A binder for this HicA family toxin, from a bacterial type II toxin-antitoxin system, faces a surface of mixed chemistry. A helix displays a tryptophan and an isoleucine among acidic and basic side chains, with strands and loops alongside. Covering the nonpolar parts can be rewarding, but any charge or backbone polar group stripped of water needs a new partner.

Target sequence: MDGTEFIWRVKRYARKTGQKCRYNPRHGKGSHGRLHLGDRLTTVPRKEIGKGLLAAMLKDLGIDKEEF

Starting nanobody: DVQLVESGGGLVNPGGSLRLSCAASGRTISDLVNGWFRQAPGKEREFVVAITSTGFTIDAVSLEGRFTISRDNAKNTVYLQINSLRPEDTAVYYCASEDADRLVLPEEEEYYKYWGQGTLVTVSS

Structure prediction before any mutation:
């Protein structure tokens, strides 16, 4: 799963759960952006997201892995 | 460079269905994010639906799931299925695309580099 797909999945989750979702890209090349879900946030890499990092990002956002 | 050509627009009755096509050339659609936008008379262009290179889709909430994007990689073509057509769906529909690794906000039209000419859908009242 890459960063764009992760952002899209979180936006879909936000719609299902009635939460606000906003993405802030960083300035400059290759920068990681920040994805906000309600009052929570996580940093999103632009490249492949491994299973360990994915689990940490979902935990940051308070997303139930089984509902993602 | 990517070239996009829309087709399938026309006059339809309310409650009907229509499928639009967007034939791509120059690049394989499996490497792209593809989206559909529309512009009704006197309004700004708005996001309809998009599909990632991996097959994930997201749609505009206001459209109530009546719009479905799909693709046929063998034909290098993206589709928009429009169901339960309403007069307010009358608009010029645009196909758009961008590199999967460059596009992050699929609902924002400024992120798409490549655009088709548009195809007109008219829903009679």
């Amino acid at each position: 799963m890459d960063g764009t797909e992760f952002i899209w999945r979180v936006k879909r989750y936000a719609r299902k759960t009635g939460q606000k979702c906003r993405y802030n890209p960083r300035h400059g090349k290759g920068s990681h952006g920040r994805l906000h879900l309600g009052d929570r946030l996580t940093t999103v890499p632009r490249k492949e997201i491994g299973k360990g990092l994915l689990a940490a990002m979902l935990k940051d956002l308070g997303i139930d892995k089984e509902e993602f | 460079d990517v070239q996009l050509v829309e087709s399938g627009g026309g006059l339809v009755n309310p409650g009907g269905s229509l499928r639009l096509s967007c034939a791509a050339s120059g690049r394989t659609i499996s490497d792209l994010v593809n989206g559909w936008f529309r512009q009704a008379p006197g309004k700004e262009r708005e996001f309809v639906v998009a599909i990632t290179s991996t097959g994930f889709t997201i749609d505009a909430v206001s459209l109530e799931g009546r719009f479905t994007i799909s693709r046929d990689n063998a034909k290098n073509t993206v589709y928009l299925q429009i169901n339960s057509l309403r007069p307010e769906d009358t608009a010029v529909y645009y196909c758009a695309s961008e590199d999967a690794d460059r596009l992050v906000l699929p609902e924002e039209e400024e992120y798409y580099k490549y655009w088709g000419q548009g195809t007109l859908v008219t829903v009679s009242s």

Numbering runs sequentially along each chain and follows no antibody scheme. Every structure and binding effect here is inferred by computation, not observed. Each mutant is built on and compared with the parent, meaning the best design so far. The starting nanobody has no reliably predicted placement on the target.

We begin with Phe56Ser in CDR2, where the parent's uncertain placement leaves the original contacts unknown. The change is worth a look because it is predicted to impair binding. The mutant has no dependable placement either, so contacts cannot explain the loss, though serine offers far less nonpolar surface.

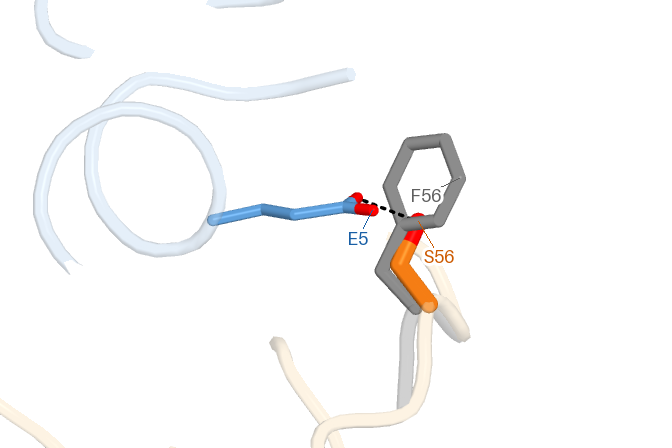
Phe56Ser near the target's Glu5, with the old side chain gray, the new one orange and target residues blue. The close-ups each come from a single predicted structure, whose polar contacts are dashed; the text goes by what most predictions agree on, which may be fewer bonds.

The next mutant pairs Phe56Leu with Ile58Pro, again at CDR2 positions with no assignable contacts. The model marks it as a worse binder, and its placement remains uncertain. Leucine gives up the aromatic ring and proline removes a backbone hydrogen-bond donor, but their effects cannot be separated.

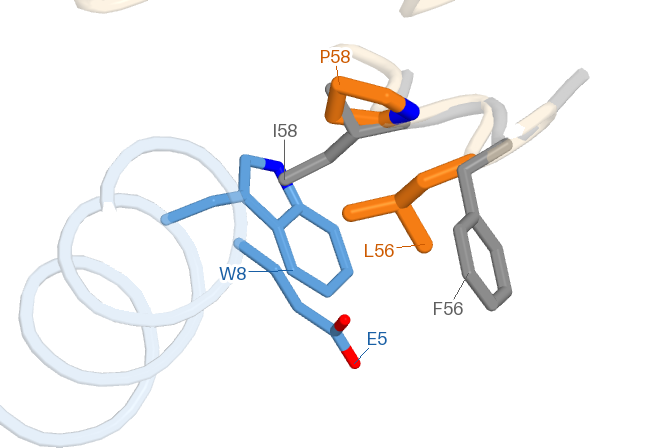
Phe56Leu and Ile58Pro with the target's Glu5 and Trp8.

Glu109Pro alters CDR3, at a glutamate whose contacts are likewise unknown. Per the model, it probably boosts affinity greatly, and this mutant becomes the parent. The complex now has a credible arrangement, yet Pro109 makes no consistent contact with the target. The benefit may be indirect: proline restricts the backbone and could hold the loop in a useful shape, and it also removes a charge from an acidic stretch.

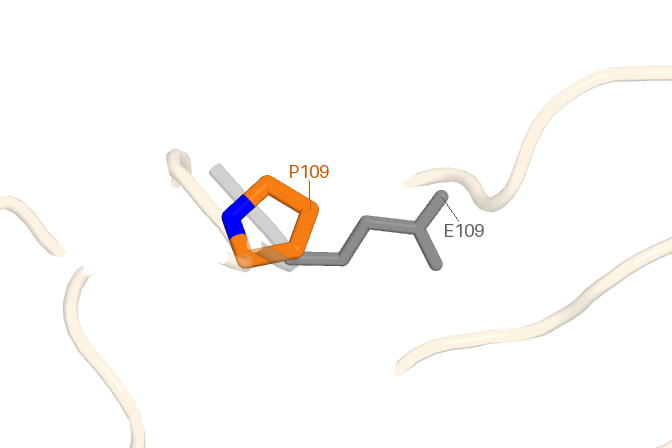
Glu109Pro, with no target residue close enough to draw.

Ile58Phe replaces a CDR2 side chain that rests against the target's Trp8. Grafting it onto the parent improves the predicted grip, and it is carried forward. Phe58 keeps that contact and also reaches the target's Lys11, Arg12 and Arg15. An aromatic ring probably suits these neighbors because it can lie along their hydrocarbon stems and interact favorably with their positive charges.

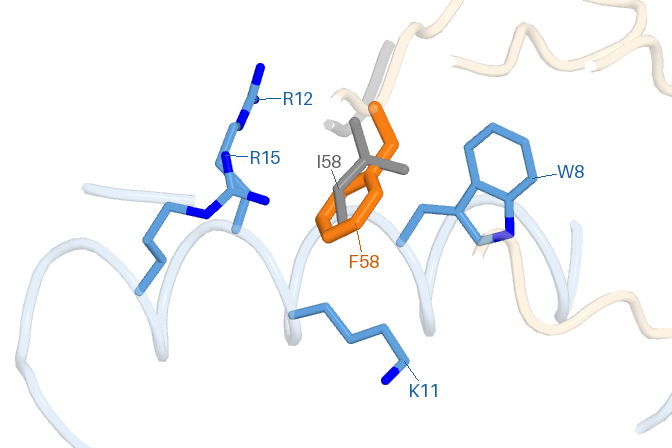
Ile58Phe with the target's Trp8, Lys11, Arg12 and Arg15.

Asp31Ser changes a CDR1 residue with no lasting target contact. If it is applied, binding is expected to stay about flat, so the parent stands. Ser31 finds no partner either, suggesting that the charge here matters little.

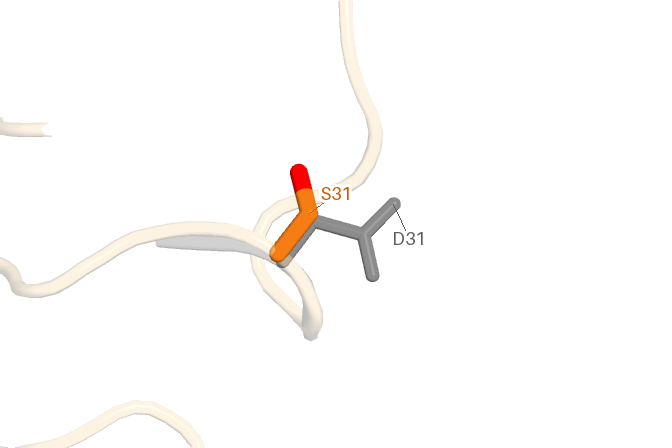
Asp31Ser, with no target residue in drawing range.

Pro106Ser replaces a CDR3 proline that sits against the target's Trp8 and Lys11. This one deserves a look because it severely impairs predicted binding, and it is dropped. The model can no longer place the binder with confidence. Proline probably supplies both a compact nonpolar surface for the tryptophan and a fixed bend in the loop, and serine offers neither.

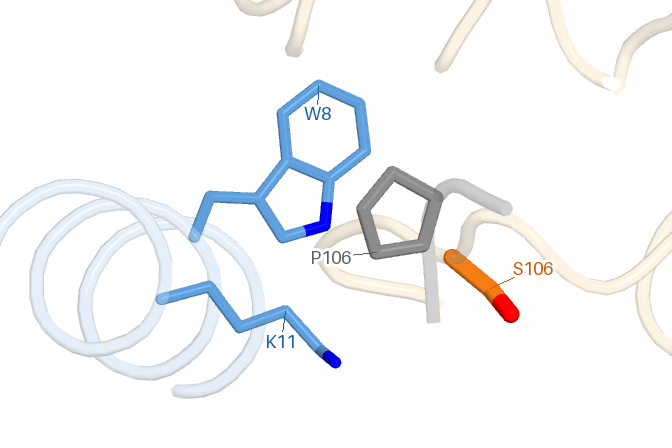
Pro106Ser with the target's Trp8 and Lys11.

Leu103Ile moves a branch point in a CDR3 side chain nestled among the target's Gly3, Ile7, Tyr23, Val44 and Arg46. The computed verdict is that the mutant binds much worse, so it is set aside. Its placement becomes uncertain, leaving no contacts to interpret. The two residues are equally large, so in this parent the position may be sensitive to shape.

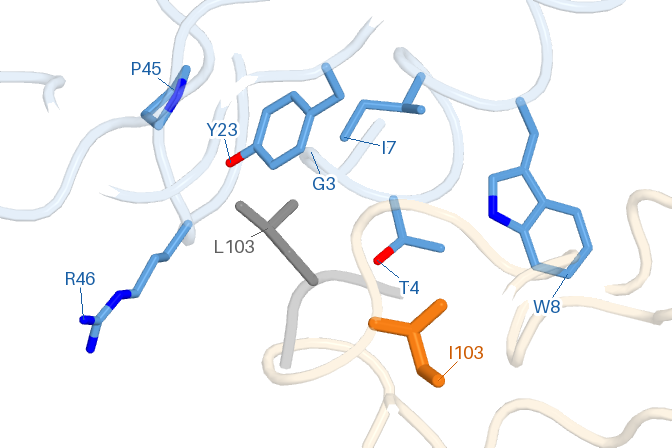
Leu103Ile with target residues including Gly3, Ile7, Tyr23 and Arg46.

Ala50Leu enlarges a CDR2 residue that lies against the target's Trp8. According to the model, it probably lowers affinity sharply, and the alanine stays. No reliable arrangement of the complex emerges. If alanine's methyl group already meets the tryptophan, a larger side chain likely pushes the surfaces apart.

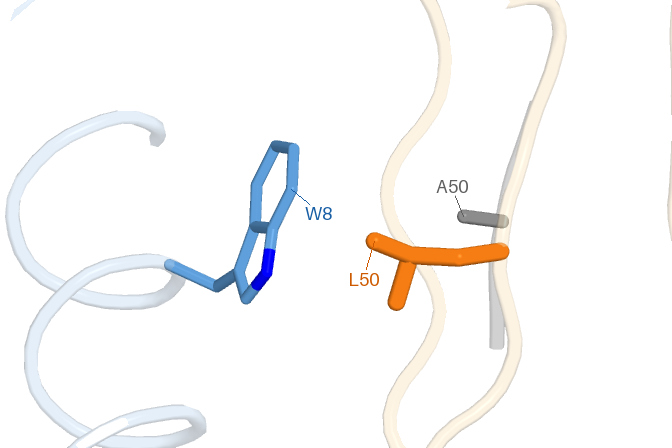
Ala50Leu beside the target's Trp8.

Ala50Ile puts another side chain at that Trp8 contact, together with Tyr111Ile in CDR3, where the tyrosine only grazes the target's Tyr23 and Pro25. Adding the pair greatly loosens the predicted grip, and neither is kept. The placement is again uncertain. Crowding at position 50 would fit both this result and the leucine one, although losing Tyr111 may contribute.

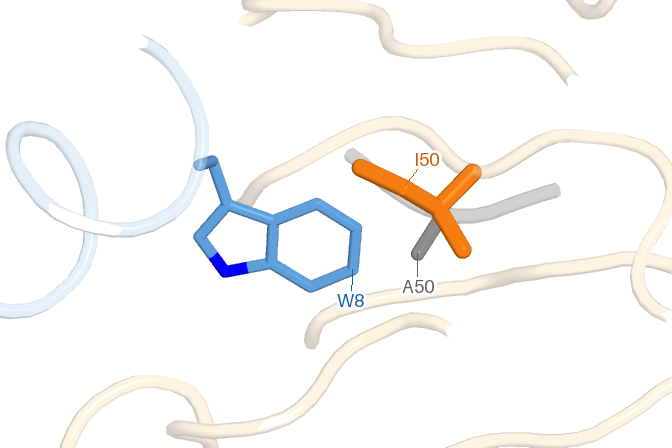
Ala50Ile beside the target's Trp8.

Phe58Trp and Leu103Gln come together. Phe58 covers the target's Trp8, Lys11, Arg12 and Arg15, while Leu103 occupies the patch around the target's Ile7 and Tyr23. With both applied, binding is expected to fall steeply, so the parent is retained. Trp58 keeps the same neighbors, but the binder shifts and Gln103 merely brushes the target's Tyr23, Pro25, Arg26, Ser31 and Arg46.

The binder's Arg102 and Val104 lose their backbone hydrogen bonds to the target's Thr4, and its Val33 leaves the target's Trp8. New contacts, from Pro106 to that threonine and Glu107 to that tryptophan, apparently do not compensate. A polar amide in a largely nonpolar patch is the likelier culprit, but neither change is tested alone.

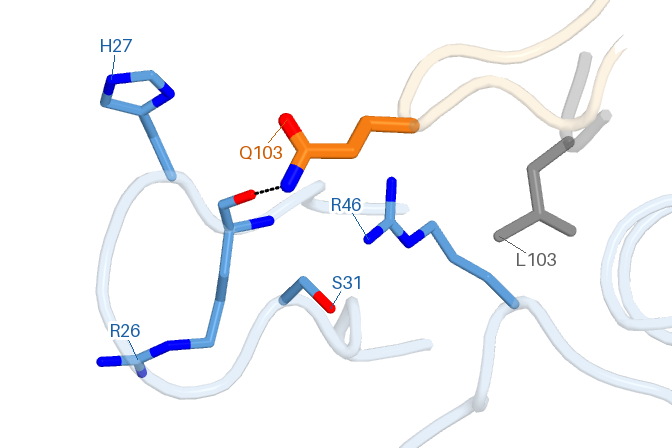
Leu103Gln with the target's Arg26, His27, Ser31 and Arg46.

Arg102Lys and Tyr112Asn both lie in CDR3. Arg102 hydrogen-bonds through its backbone to the target's Thr4, and Tyr112 lightly touches the target's Trp8. The pair merits attention because it is predicted to weaken binding, and it is not kept. Lys102 only skims the threonine, and Asn112 has no steady partner. Lysine has the same backbone as arginine, so the lost bond suggests a displaced loop, which either change could cause.

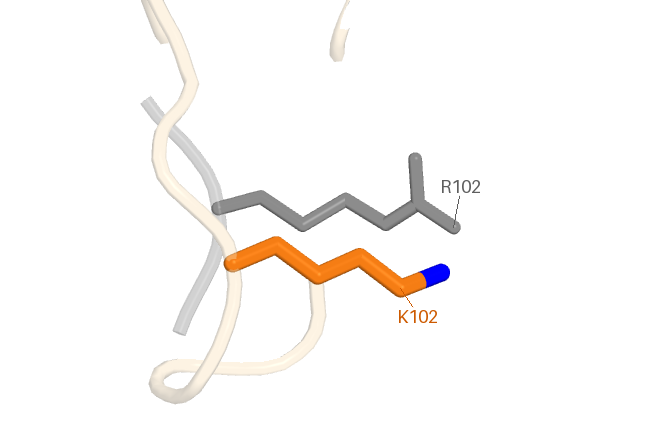
Arg102Lys, with no target residue near enough to show.

Glu110Tyr swaps a CDR3 residue that has no regular contact with the target. The model has this mutant binding about the same, leaving the parent in place. Tyr110 also makes no lasting contact, and an aromatic ring probably gains little without a surface to cover.

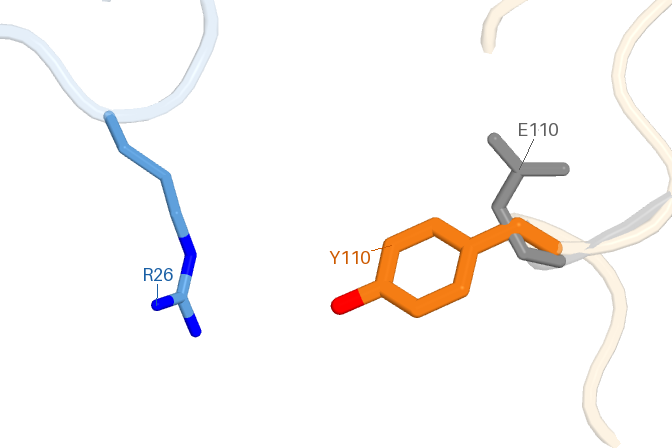
Glu110Tyr near the target's Arg26.

Ser53Arg in CDR2 is combined with Leu103Ile. Ser53 has no stable target contact, while Leu103 sits among the target's Gly3, Ile7, Tyr23, Val44 and Arg46. By the model's estimate, the pair probably raises affinity greatly, and both changes enter the parent. Arg53 forms a salt bridge with the target's Asp2. Ile103 keeps the leucine's neighbors except Val44, adds the target's Gly30 and Ser31, and makes a backbone-to-backbone hydrogen bond with that glycine. The binder's Arg102 also gains a hydrogen bond to the backbone of the target's Lys29.

Leu103Ile alone fares badly on the same parent, so Arg53 makes the difference between those mutants. Its salt bridge may steady an arrangement in which isoleucine fits. Without Ser53Arg on its own, we cannot say whether the isoleucine helps or is just tolerated.

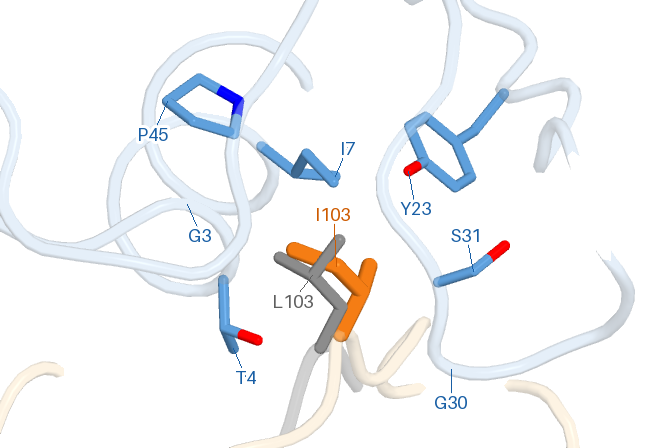
Leu103Ile with target residues including Gly3, Ile7, Tyr23, Gly30 and Ser31.

Ile29Val trims a CDR1 residue that does not consistently touch the target. Placing it on the parent leaves the predicted grip essentially unchanged, and it is not adopted. Val29 also stays off the interface, so the missing carbon probably costs little.

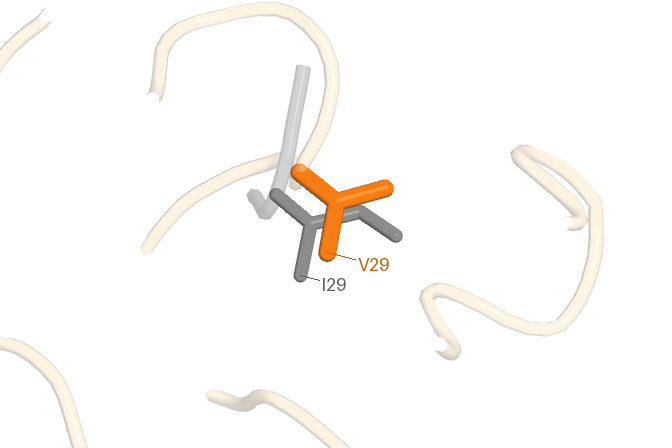
Ile29Val, with no target residue close enough to appear.

Leu105Gly and Tyr111Asp alter CDR3 residues that lean on the target, the leucine on Ile7 and Tyr23 and the tyrosine on Lys29. If both are applied, predicted binding drops heavily, so the parent stays. Neither new residue holds a contact, even though aspartate could in principle pair with that lysine. The binder's Arg102 loses its hold on the target's Thr4, Lys29 and Gly30, while its Ala100 picks up a backbone hydrogen bond to Thr4 and its Val104 meets the target's Tyr23. Lost nonpolar surface and a more flexible loop are plausible causes, but the blame cannot be divided.

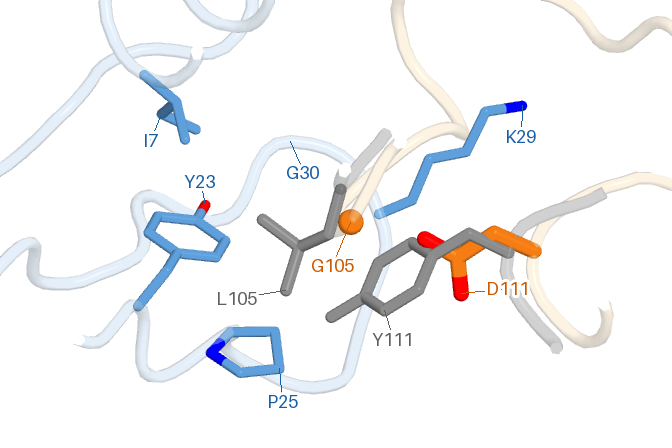
Leu105Gly and Tyr111Asp with the target's Ile7, Tyr23, Pro25, Lys29 and Gly30.

Pro106Ile revisits the proline lying against the target's Trp8 and Lys11. It is worth examining because predicted binding suffers badly, and the proline is retained. As with serine, the binder's placement becomes uncertain. Since a polar and a nonpolar replacement both fare poorly, the ring's shape and backbone constraint probably matter more than hydrophobicity alone.

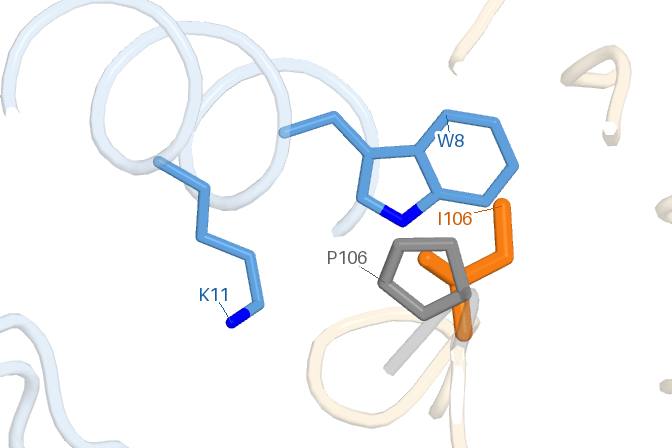
Pro106Ile with the target's Trp8 and Lys11.

Asp31Ser returns alongside Lys113Asp in CDR3, and neither original residue has a persistent target contact. The computed annotation is that this mutant binds no differently to speak of, so the parent is unchanged. Ser31 remains unpartnered, Asp113 forms a salt bridge with the target's Lys29, and the binder's Arg102 no longer sits close to the like-charged target Arg46. These apparent gains bring no clear benefit, perhaps because an exposed ion pair barely repays the water it displaces.

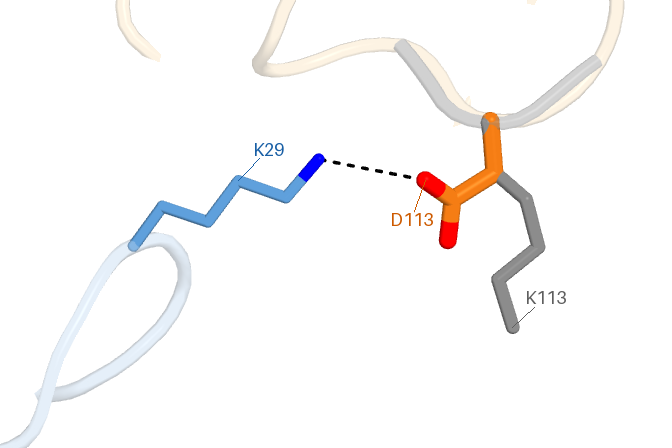
Lys113Asp with the target's Lys29.

Ile51Trp enlarges a CDR2 residue in glancing contact with the target's Trp8. Per the model, it probably lowers affinity a great deal, and it is discarded. Trp51 makes no steady target contact. So slight a lost contact hardly explains the result. This position usually faces into a nanobody's own fold, so the bulky ring may distort CDR2.

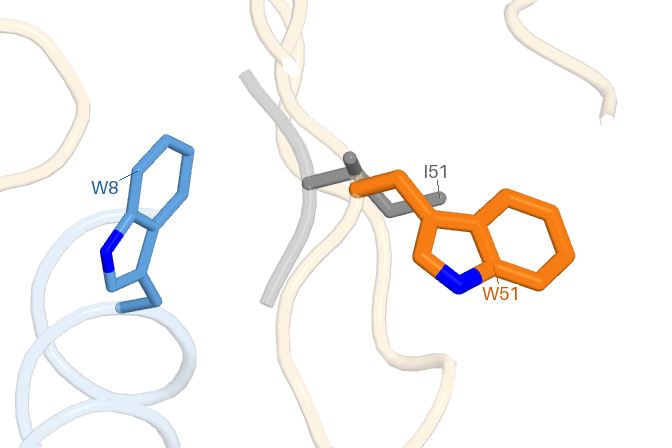
Ile51Trp near the target's Trp8.

The best design overall carries Ser53Arg, Ile58Phe, Leu103Ile and Glu109Pro. It is predicted to bind far better than the start, with a confidently modelled interface.

Final nanobody: DVQLVESGGGLVNPGGSLRLSCAASGRTISDLVNGWFRQAPGKEREFVVAITRTGFTFDAVSLEGRFTISRDNAKNTVYLQINSLRPEDTAVYYCASEDADRIVLPEEPEYYKYWGQGTLVTVSS

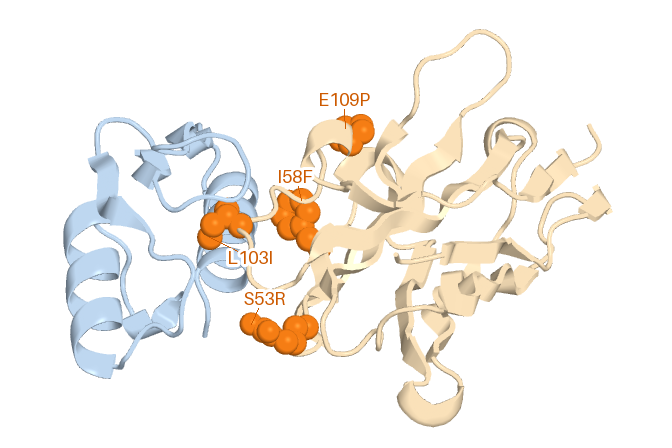
The final complex, with the target pale blue, the binder pale orange and side chains that differ from the start as orange spheres.

The predictions favor a binder that surrounds the target's Trp8 with closely fitted side chains: Val33, Thr52, a small Ala50, aromatic Phe56 and Phe58, and the ring of Pro106. Polar partners line the same helix, with the binder's Arg53 meeting the target's Asp2, Thr54 meeting Glu5, Glu107 meeting Lys11, and Asp59 meeting Arg15.

They also favor branched nonpolar side chains at binder positions 103 and 105, covering the target's Ile7 and Tyr23, with isoleucine at 103 supported only alongside Arg53. The CDR3 backbone from 101 to 104 hydrogen-bonds to the target's Thr4, Trp8, Gly30 and Arg46, and Pro109 may help preserve that shape. The binder's Arg102 and Tyr111 engage the target's loop at Lys29.

The predictions argue against extra bulk at binder positions 50 and 51 and against replacing Pro106 or shrinking Phe56. Less firmly, because the changes come in pairs, they disfavor a polar residue at 103 or stripping the side chains at 105 and 111. The changes tried at 29, 31, 110 and 113 offer little, even when they add a salt bridge.